The target is a secreted protein from Actinomycetes, or possibly one domain of it.

Target sequence: MRVGITGHSNLVPDCVDAVREAIRAALEAEAAGGSSLVGVTCLAPGADQLFARAVLDLGGRVEAVLPAMDYRDKLKPERRAEYDELLAKADVVSMLPNEVSGRHAYVMANERMLASVELLIAVWDGNPPDGRGGTADVVDTARASGVPVVVVWPEEARRKS

Starting minibinder: MTLMQKLQKYMSTFKGKNALKTLEENKKSIKDSKYFSPKQKEALLKVNAKAMDEARKQPDFTVADLQEAYKKIFKEVKKQ

Predicted structure:
């Protein structure tokens, strides 16, 4: 089963463990584990990386969609090690034809992901879309495309203000 | 070989197998883009076609090779 991810990147550190377990529980409930599980992700810090780790822990495979050539360069230096580790473990890597990161690159990447998945996990507080290509906008696109969405927002979940 | 060397070799080999598929999907994304102008689409599609030809000739064509091809192409387009 091919599963995508979208989610807030600004989670409060205290809730990371609860969010990680909620992602794992959603994957176990909605998808068979093991080699038949494929997680499709851009490997962004926050929800994406928690999802990728959960997929690997369940014995699944990760497919990475890289939105732009400068994507790694836009990560803070301290965030690059986890990105590099997860990327090295990906079975498939797709490099999109964008020179620089930005809304257009993230929209293209999300469209690529949504075209290839049967289910979207959304680490999402439920707030309406703001038109900037955030989590709510990805959820809207998935639903409009007929891709089911499983919302993950445990009671402990909080965003940084 | 170290664990890191084994992982890097595996990643490079697998990424090479997916270059043509990635380039075919990129072709669709370029055509469907609401961001790129018609002139930009024409340039990107020509470059994408060249990269597809290279990937067919080189079974070990990697994502790193694709990144370098795209960087070179974007530099050339900016000069025009």
């Amino acid at each position: 089963m091919r599963v995508g991810i979208t989610g807030h990147s600004n989670l409060v550190p205290d809730c990371v463990d609860a969010v990680r377990e909620a992602i794992r529980a959603a994957l176990e409930a909605e998808a068979a584990g093991g080699s038949s599980l494929v997680g499709v992700t851009c490997l962004a810090p926050g929800a994406d990386q928690l999802f990728a780790r959960a997929v690997l822990d369940l014995g699944g495979r990760v497919e990475a969609v890289l939105p732009a050539m400068d994507y790694r360069d836009k990560l803070k230096p301290e965030r690059r090690a986890e990105y590099d580790e997860l990327l090295a473990k990906a079975d498939v890597v797709s490099m999109l034809p964008n020179e620089v990161s930005g809304r257009h690159a993230y929209v293209m990447a999300n469209e690529r992901m949504l075209a290839s998945v049967e289910l979207l996990i959304a680490v999402w507080d439920g707030n309406p879309p703001d038109g900037r290509g955030g989590t709510a906008d990805v959820v809207d696109t998935a639903r409009a495309s007929g891709v089911p969405v499983v919302v993950v927002w445990p009671e402990e979940a909080r965003r940084k203000s | 070989m170290t664990l890191m060397q084994k992982l890097q070799k595996y990643m490079s080999t697998f990424k090479g197998k997916n270059a043509l598929k990635t380039l075919e999907e990129n072709k669709k994304s370029i055509k469907d883009s609401k961001y790129f102008s018609p002139k930009q689409k024409e340039a990107l599609l020509k470059v994408n076609a060249k990269a597809m030809d290279e990937a067919r000739k080189q079974p070990d064509f990697t994502v790193a090779d694709l990144q370098e091809a795209y960087k070179k192409i974007f530099k050339e387009v900016k000069k025009q």

All the structures and binding outcomes here were predicted by computation, and none has been measured.

The first trial changed the binder's Leu3 to Met and Ile30 to Val, and the prediction was that binding went up. Both sat in the first helix. Position 3 had no steady contact with the target either way, while Val30, one carbon smaller, packed against the target's Pro97 just as isoleucine had. Elsewhere, the binder's Thr22 gained a hydrogen bond to the target's Ser94. We can't divide the credit between the swaps. Both went into the template, the best design so far, on which each new trial was built.

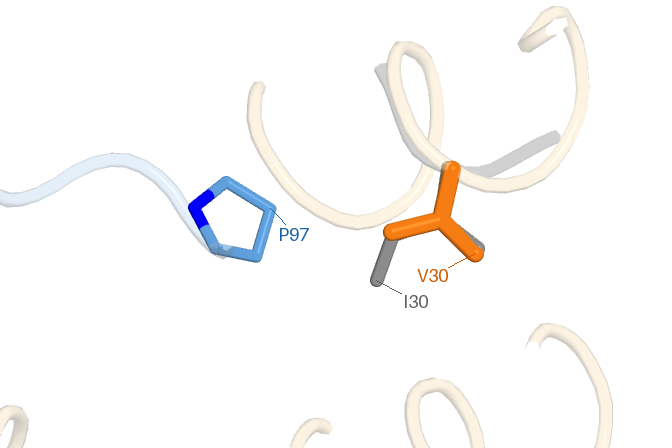
Ile30 to Val beside the target's Pro97, with the old side chain in gray, the new one in orange and target residues in blue. Here and below, any dashes link polar atoms that lie close in one sampled model; only those that persist from model to model count as bonds in the text.

Trial two, Phe14 to Asp in the same helix, boosted predicted affinity. The phenylalanine had rested on the target's Asp91 and Val93, whereas the aspartate made no lasting contact. So why would giving up contacts help? The binder shifted: its Asn26 reached the target's Leu96, its Val30 reached Met108, and its Ser33 hydrogen-bonded to Glu111, though the bond from Thr22 was lost. Perhaps the ring had held it in a less favorable position. Asp14 joined the template.

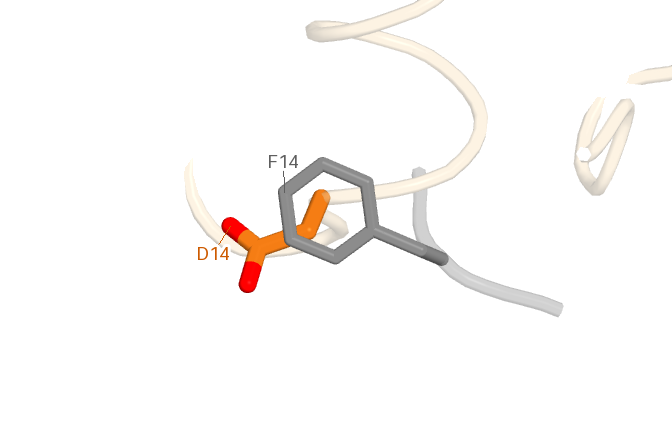
Phe14 to Asp, with the old binder laid onto the new pose and no target residue close enough to draw.

In trial three, if Thr2 went to Ser, Tyr10 to Gln and Asp14 back to Phe, the binder was expected to bind worse. Ser2, near the chain's start, stayed off the target. Gln10 met the target's Ala88 and hydrogen-bonded to the backbone of Ala90, and Phe14 covered Asp91, Val92 and Val93. But the contacts just gained with Leu96, Met108 and Glu111 by binder residues 26, 30 and 33 disappeared. That looked like a poor trade, and the template stood.

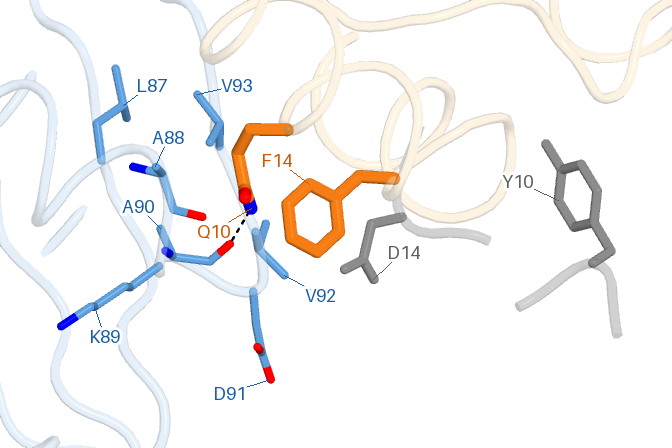
Tyr10 to Gln and Asp14 to Phe near target residues Leu87 through Val93, with the old binder laid onto the new pose.

Trial four carried Tyr10 to Gln alone, and the modelled complex appeared less stable than the template's. Neither side chain held on to the target, yet the same contacts from binder residues 26, 30 and 33 were lost. The effect was presumably indirect, through the seating of the first helix. The swap was set aside.

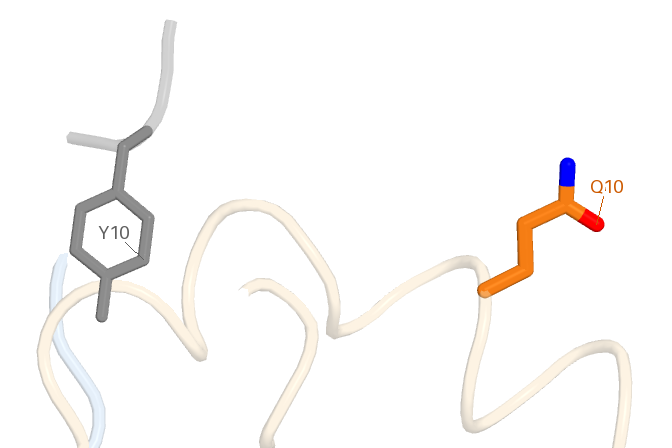
Tyr10 to Gln, with the old binder laid onto the new pose and no target residue within drawing range.

Trial five combined Ser33 to Arg, Leu44 to Tyr and Val63 to Leu, which seemed to hurt predicted binding badly. In the template, the loop residue Ser33 had bonded to the target's Glu111. Leu44, in the second helix, had grazed Pro97, Asn98 and Met108, and Val63, in the third, had leaned on Val93. Every replacement was larger, so crowding was a possibility, but the variant could not be placed reliably enough to tell. None was kept.

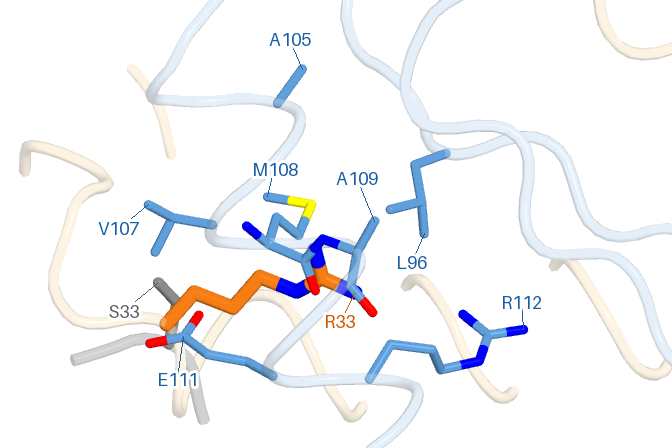
Ser33 to Arg, laid onto the earlier pose, among target residues including Val107, Met108, Glu111 and Arg112.

For trial six, Phe36 to Leu with Val47 to Ala, the computed call was that binding went sharply down. From its loop, Phe36 had packed against the target's His104 and Met108; leucine only brushed Met108. In the second helix, alanine gave up valine's light touch on Pro97. The binder's hydrogen bonds to Glu111 went too. Shrinking both side chains probably left this largely nonpolar surface poorly covered, and both swaps were dropped.

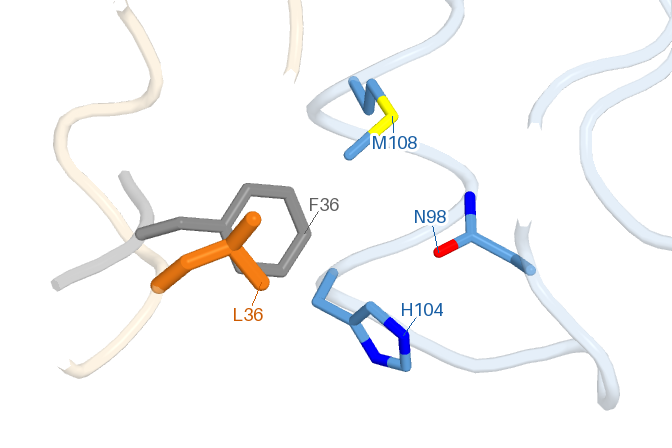
Phe36 to Leu near the target's Asn98, His104 and Met108.

Trial seven changed Tyr35 to Glu, Leu44 to Asp and Phe74 to Ser, and severely compromised predicted affinity. No trustworthy pose emerged, so we have only the old contacts. The binder's Tyr35, in the loop, had lain on the target's His104 and Val107, and Phe74, in the third helix, had spanned Met69, Pro97, Asn98 and Glu99. Small or charged polar groups would hardly replace that packing, and aspartate might also have disturbed the binder's core. The template stayed.

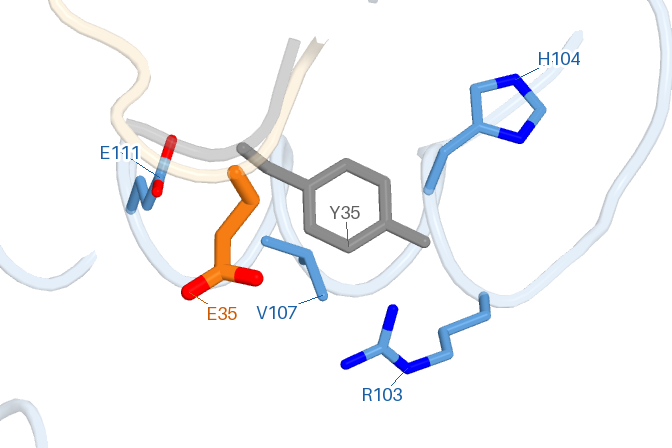
Tyr35 to Glu beside the target's Arg103, His104, Val107 and Glu111.

With Glu25 changed to Leu in trial eight, the binder was expected to bind much worse. This first-helix glutamate had formed a salt bridge with the target's Arg112. Leucine still touched the arginine but had no charge to offer it. Across the interface, the binder's Tyr70 also lost its hydrogen bond to the backbone of the target's Met95. The charge pairing evidently mattered, and Glu25 remained.

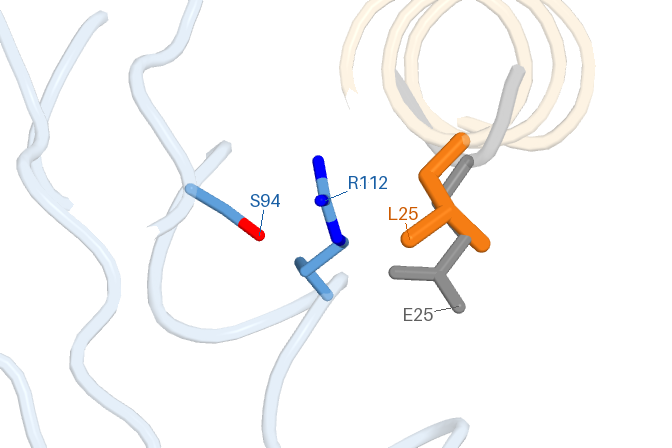
Glu25 to Leu next to the target's Ser94 and Arg112.

Trial nine carried Glu25 to Asp and Lys78 to Met, and the computed complex appeared far less stable than the template's. Aspartate kept the charge and touched the target's Arg112, but formed no salt bridge, perhaps because it was one carbon too short. At the end of the third helix, methionine gave up lysine's salt bridge to the target's Glu99. Either loss could have contributed, and neither swap survived.

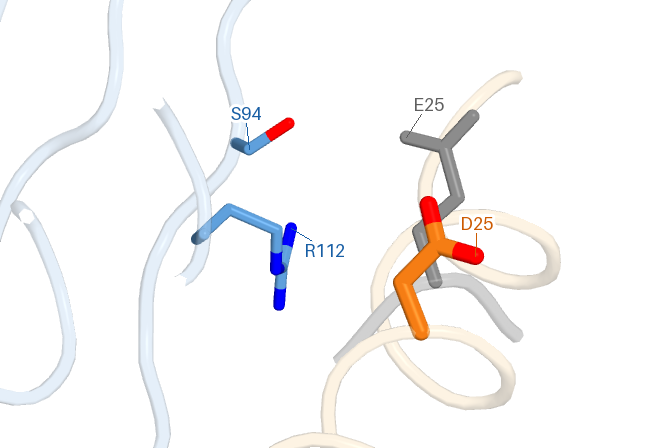
Glu25 to Asp next to the target's Ser94 and Arg112.

In trial ten, Tyr35 to Leu, Val63 to Asn and Lys71 to Phe seemed very harmful to predicted binding. They removed the binder's ring from the target's His104 and Val107, put a polar group where valine had met Val93, and replaced a flexible third-helix side chain lying on Met69 with a rigid ring. With no dependable pose, we can't single out a cause. All three were discarded.

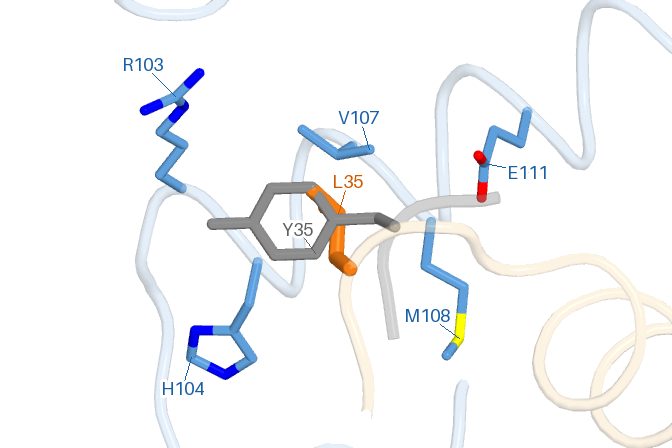
Tyr35 to Leu, laid onto the earlier pose, near the target's Arg103, His104, Val107, Met108 and Glu111.

Trial eleven brought together Thr2 to Ser, Tyr10 to Gln and Val77 to Leu, and the modelled call was that binding went up. None of these positions had a steady target contact before or after. Instead, the binder's Leu44, Val47 and Asn48 settled onto the target's Pro97. Remember that Gln10 alone had done worse. It is tempting to think that Leu77, in the third helix, adjusted the packing of the bundle, but it was never tried alone. All three entered the template.

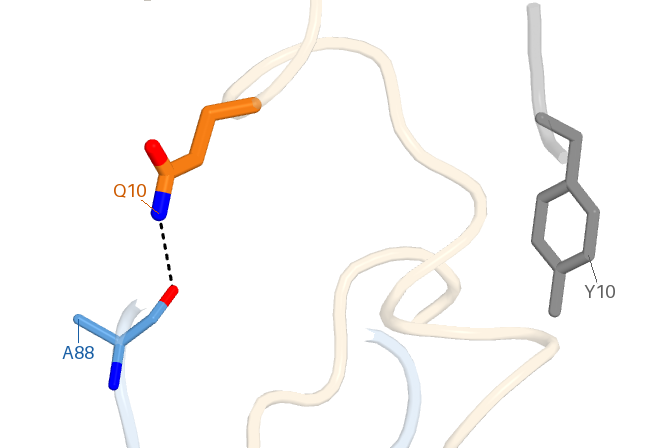
Tyr10 to Gln near the target's Ala88, with the old binder laid onto the new pose.

Trial twelve, Asp14 to Phe by itself, greatly reduced predicted affinity. The ring found the target's Val93, which aspartate had left alone, and the binder shifted again. Its Thr22 regained the hydrogen bond to Ser94, but its Ser33 and Lys34 lost theirs to Glu111. This supported the idea that a ring here drew the binder into a poorer pose, and Asp14 stayed.

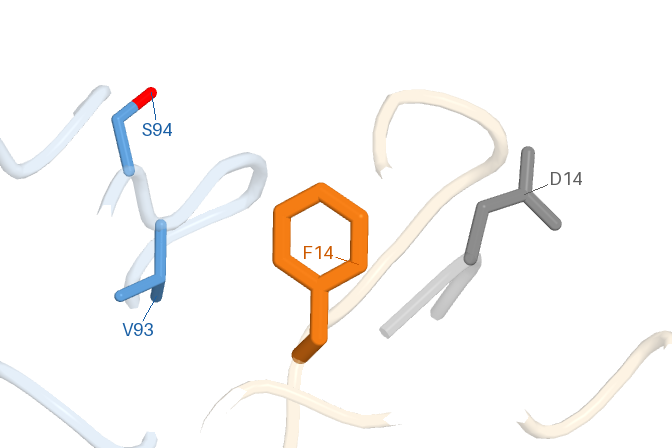
Asp14 to Phe near the target's Val93 and Ser94, with the old binder laid onto the new pose.

In trial thirteen, if Asn26 went to Tyr and Phe74 to Arg, the binder was expected to bind far more weakly. No convincing pose was found. From the first helix, Asn26 had hydrogen-bonded to the target's Met95 backbone and Arg112 while packing on Leu96 and Pro97, a job a bulky tyrosine would struggle to do. Arginine might have paired with the target's Glu99, but it replaced a ring that had lain against Met69. Both swaps were left behind.

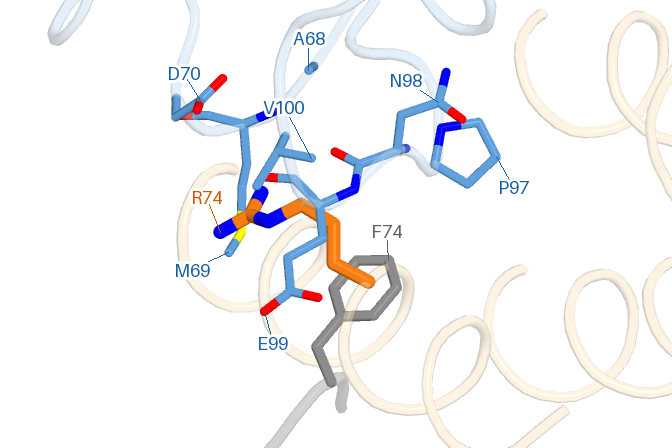
Phe74 to Arg, laid onto the earlier pose, among target residues including Met69, Pro97, Asn98 and Glu99.

Trial fourteen carried Thr13 to Ser and Ala19 to Leu, both in the first helix, and the predicted complex appeared more stable than the template's. Position 13 stayed off the target, while the longer Leu19 just reached its Val93. The binder's Ser29 and the backbone of its Thr22 gained hydrogen bonds to the target's Arg112, and Ser29 packed on Met108. Those gains may have outweighed the loss of the bonds to Glu111. Both swaps were adopted.

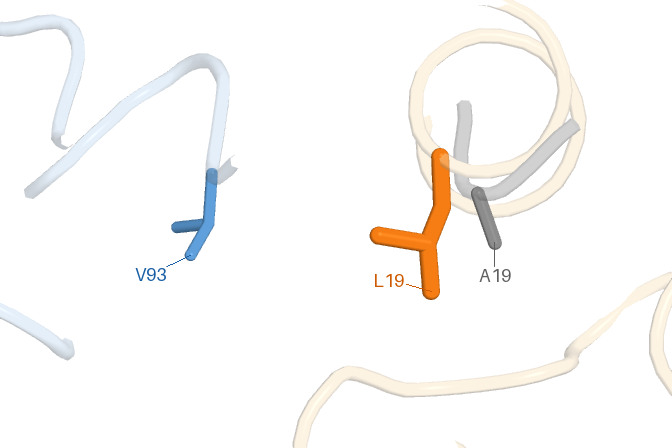
Ala19 to Leu beside the target's Val93.

In trial fifteen, Thr22 to Ile seemed to damage predicted binding heavily. The threonine had packed on the target's Val93 and Ser94. Isoleucine, larger and without a hydroxyl, met Val92 and Ser94 instead, and its backbone no longer bonded to the target's Arg112. The binder's Ser29 lost its bond to that arginine too, and Asn26 came off Pro97. The extra bulk may have nudged the helix out of place, so Thr22 stayed.

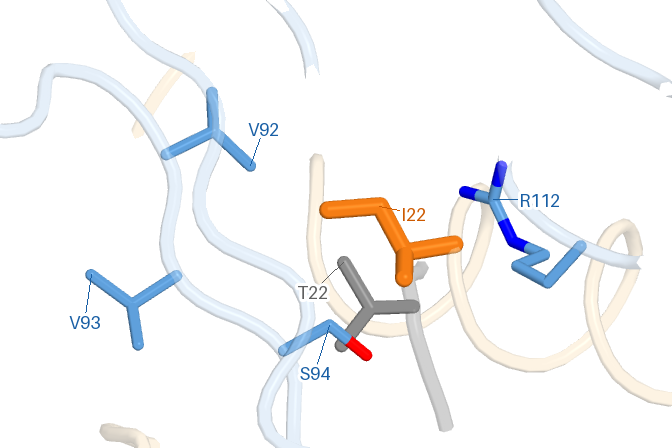
Thr22 to Ile among the target's Val92, Val93, Ser94 and Arg112.

The best design was therefore the one from trial fourteen, predicted to bind far better than the start. It carried Ser2, Met3, Gln10, Ser13, Asp14, Leu19, Val30 and Leu77.

Final sequence: MSMMQKLQKQMSSDKGKNLLKTLEENKKSVKDSKYFSPKQKEALLKVNAKAMDEARKQPDFTVADLQEAYKKIFKELKKQ

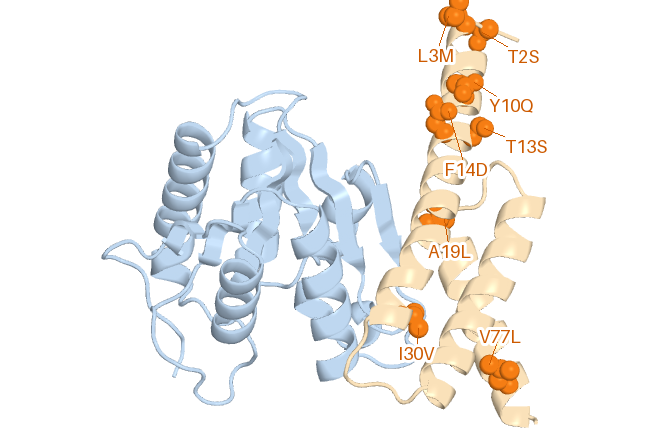
The final complex, with the target in pale blue, the binder in pale orange and the side chains changed from the start as orange spheres.

So what does this target want? The predictions favored a polar network around its Arg112, supplied by the binder's Thr22, Glu25, Asn26 and Ser29, with the clearest evidence for a small threonine at 22 and a charged glutamate at 25. The binder's Asn26 and Tyr70 bonded to the target's Met95 backbone, and its Val30, Leu44, Val47, Asn48, Tyr70 and Phe74 surrounded Pro97.

The favored design also kept rings at binder positions 35 and 36 against the target's His104, Val107 and Met108, a valine at 63 against Val93, Gln67 and Lys71 along Met69, and Lys78 opposite Glu99. Where these were changed, it was always alongside other swaps, so their individual importance is less certain.

The predictions argued against nonpolar replacements at binder positions 22 and 25, against combinations that removed the interface's aromatic rings, and against phenylalanine at 14, where making contact with the target came with a poorer complex overall.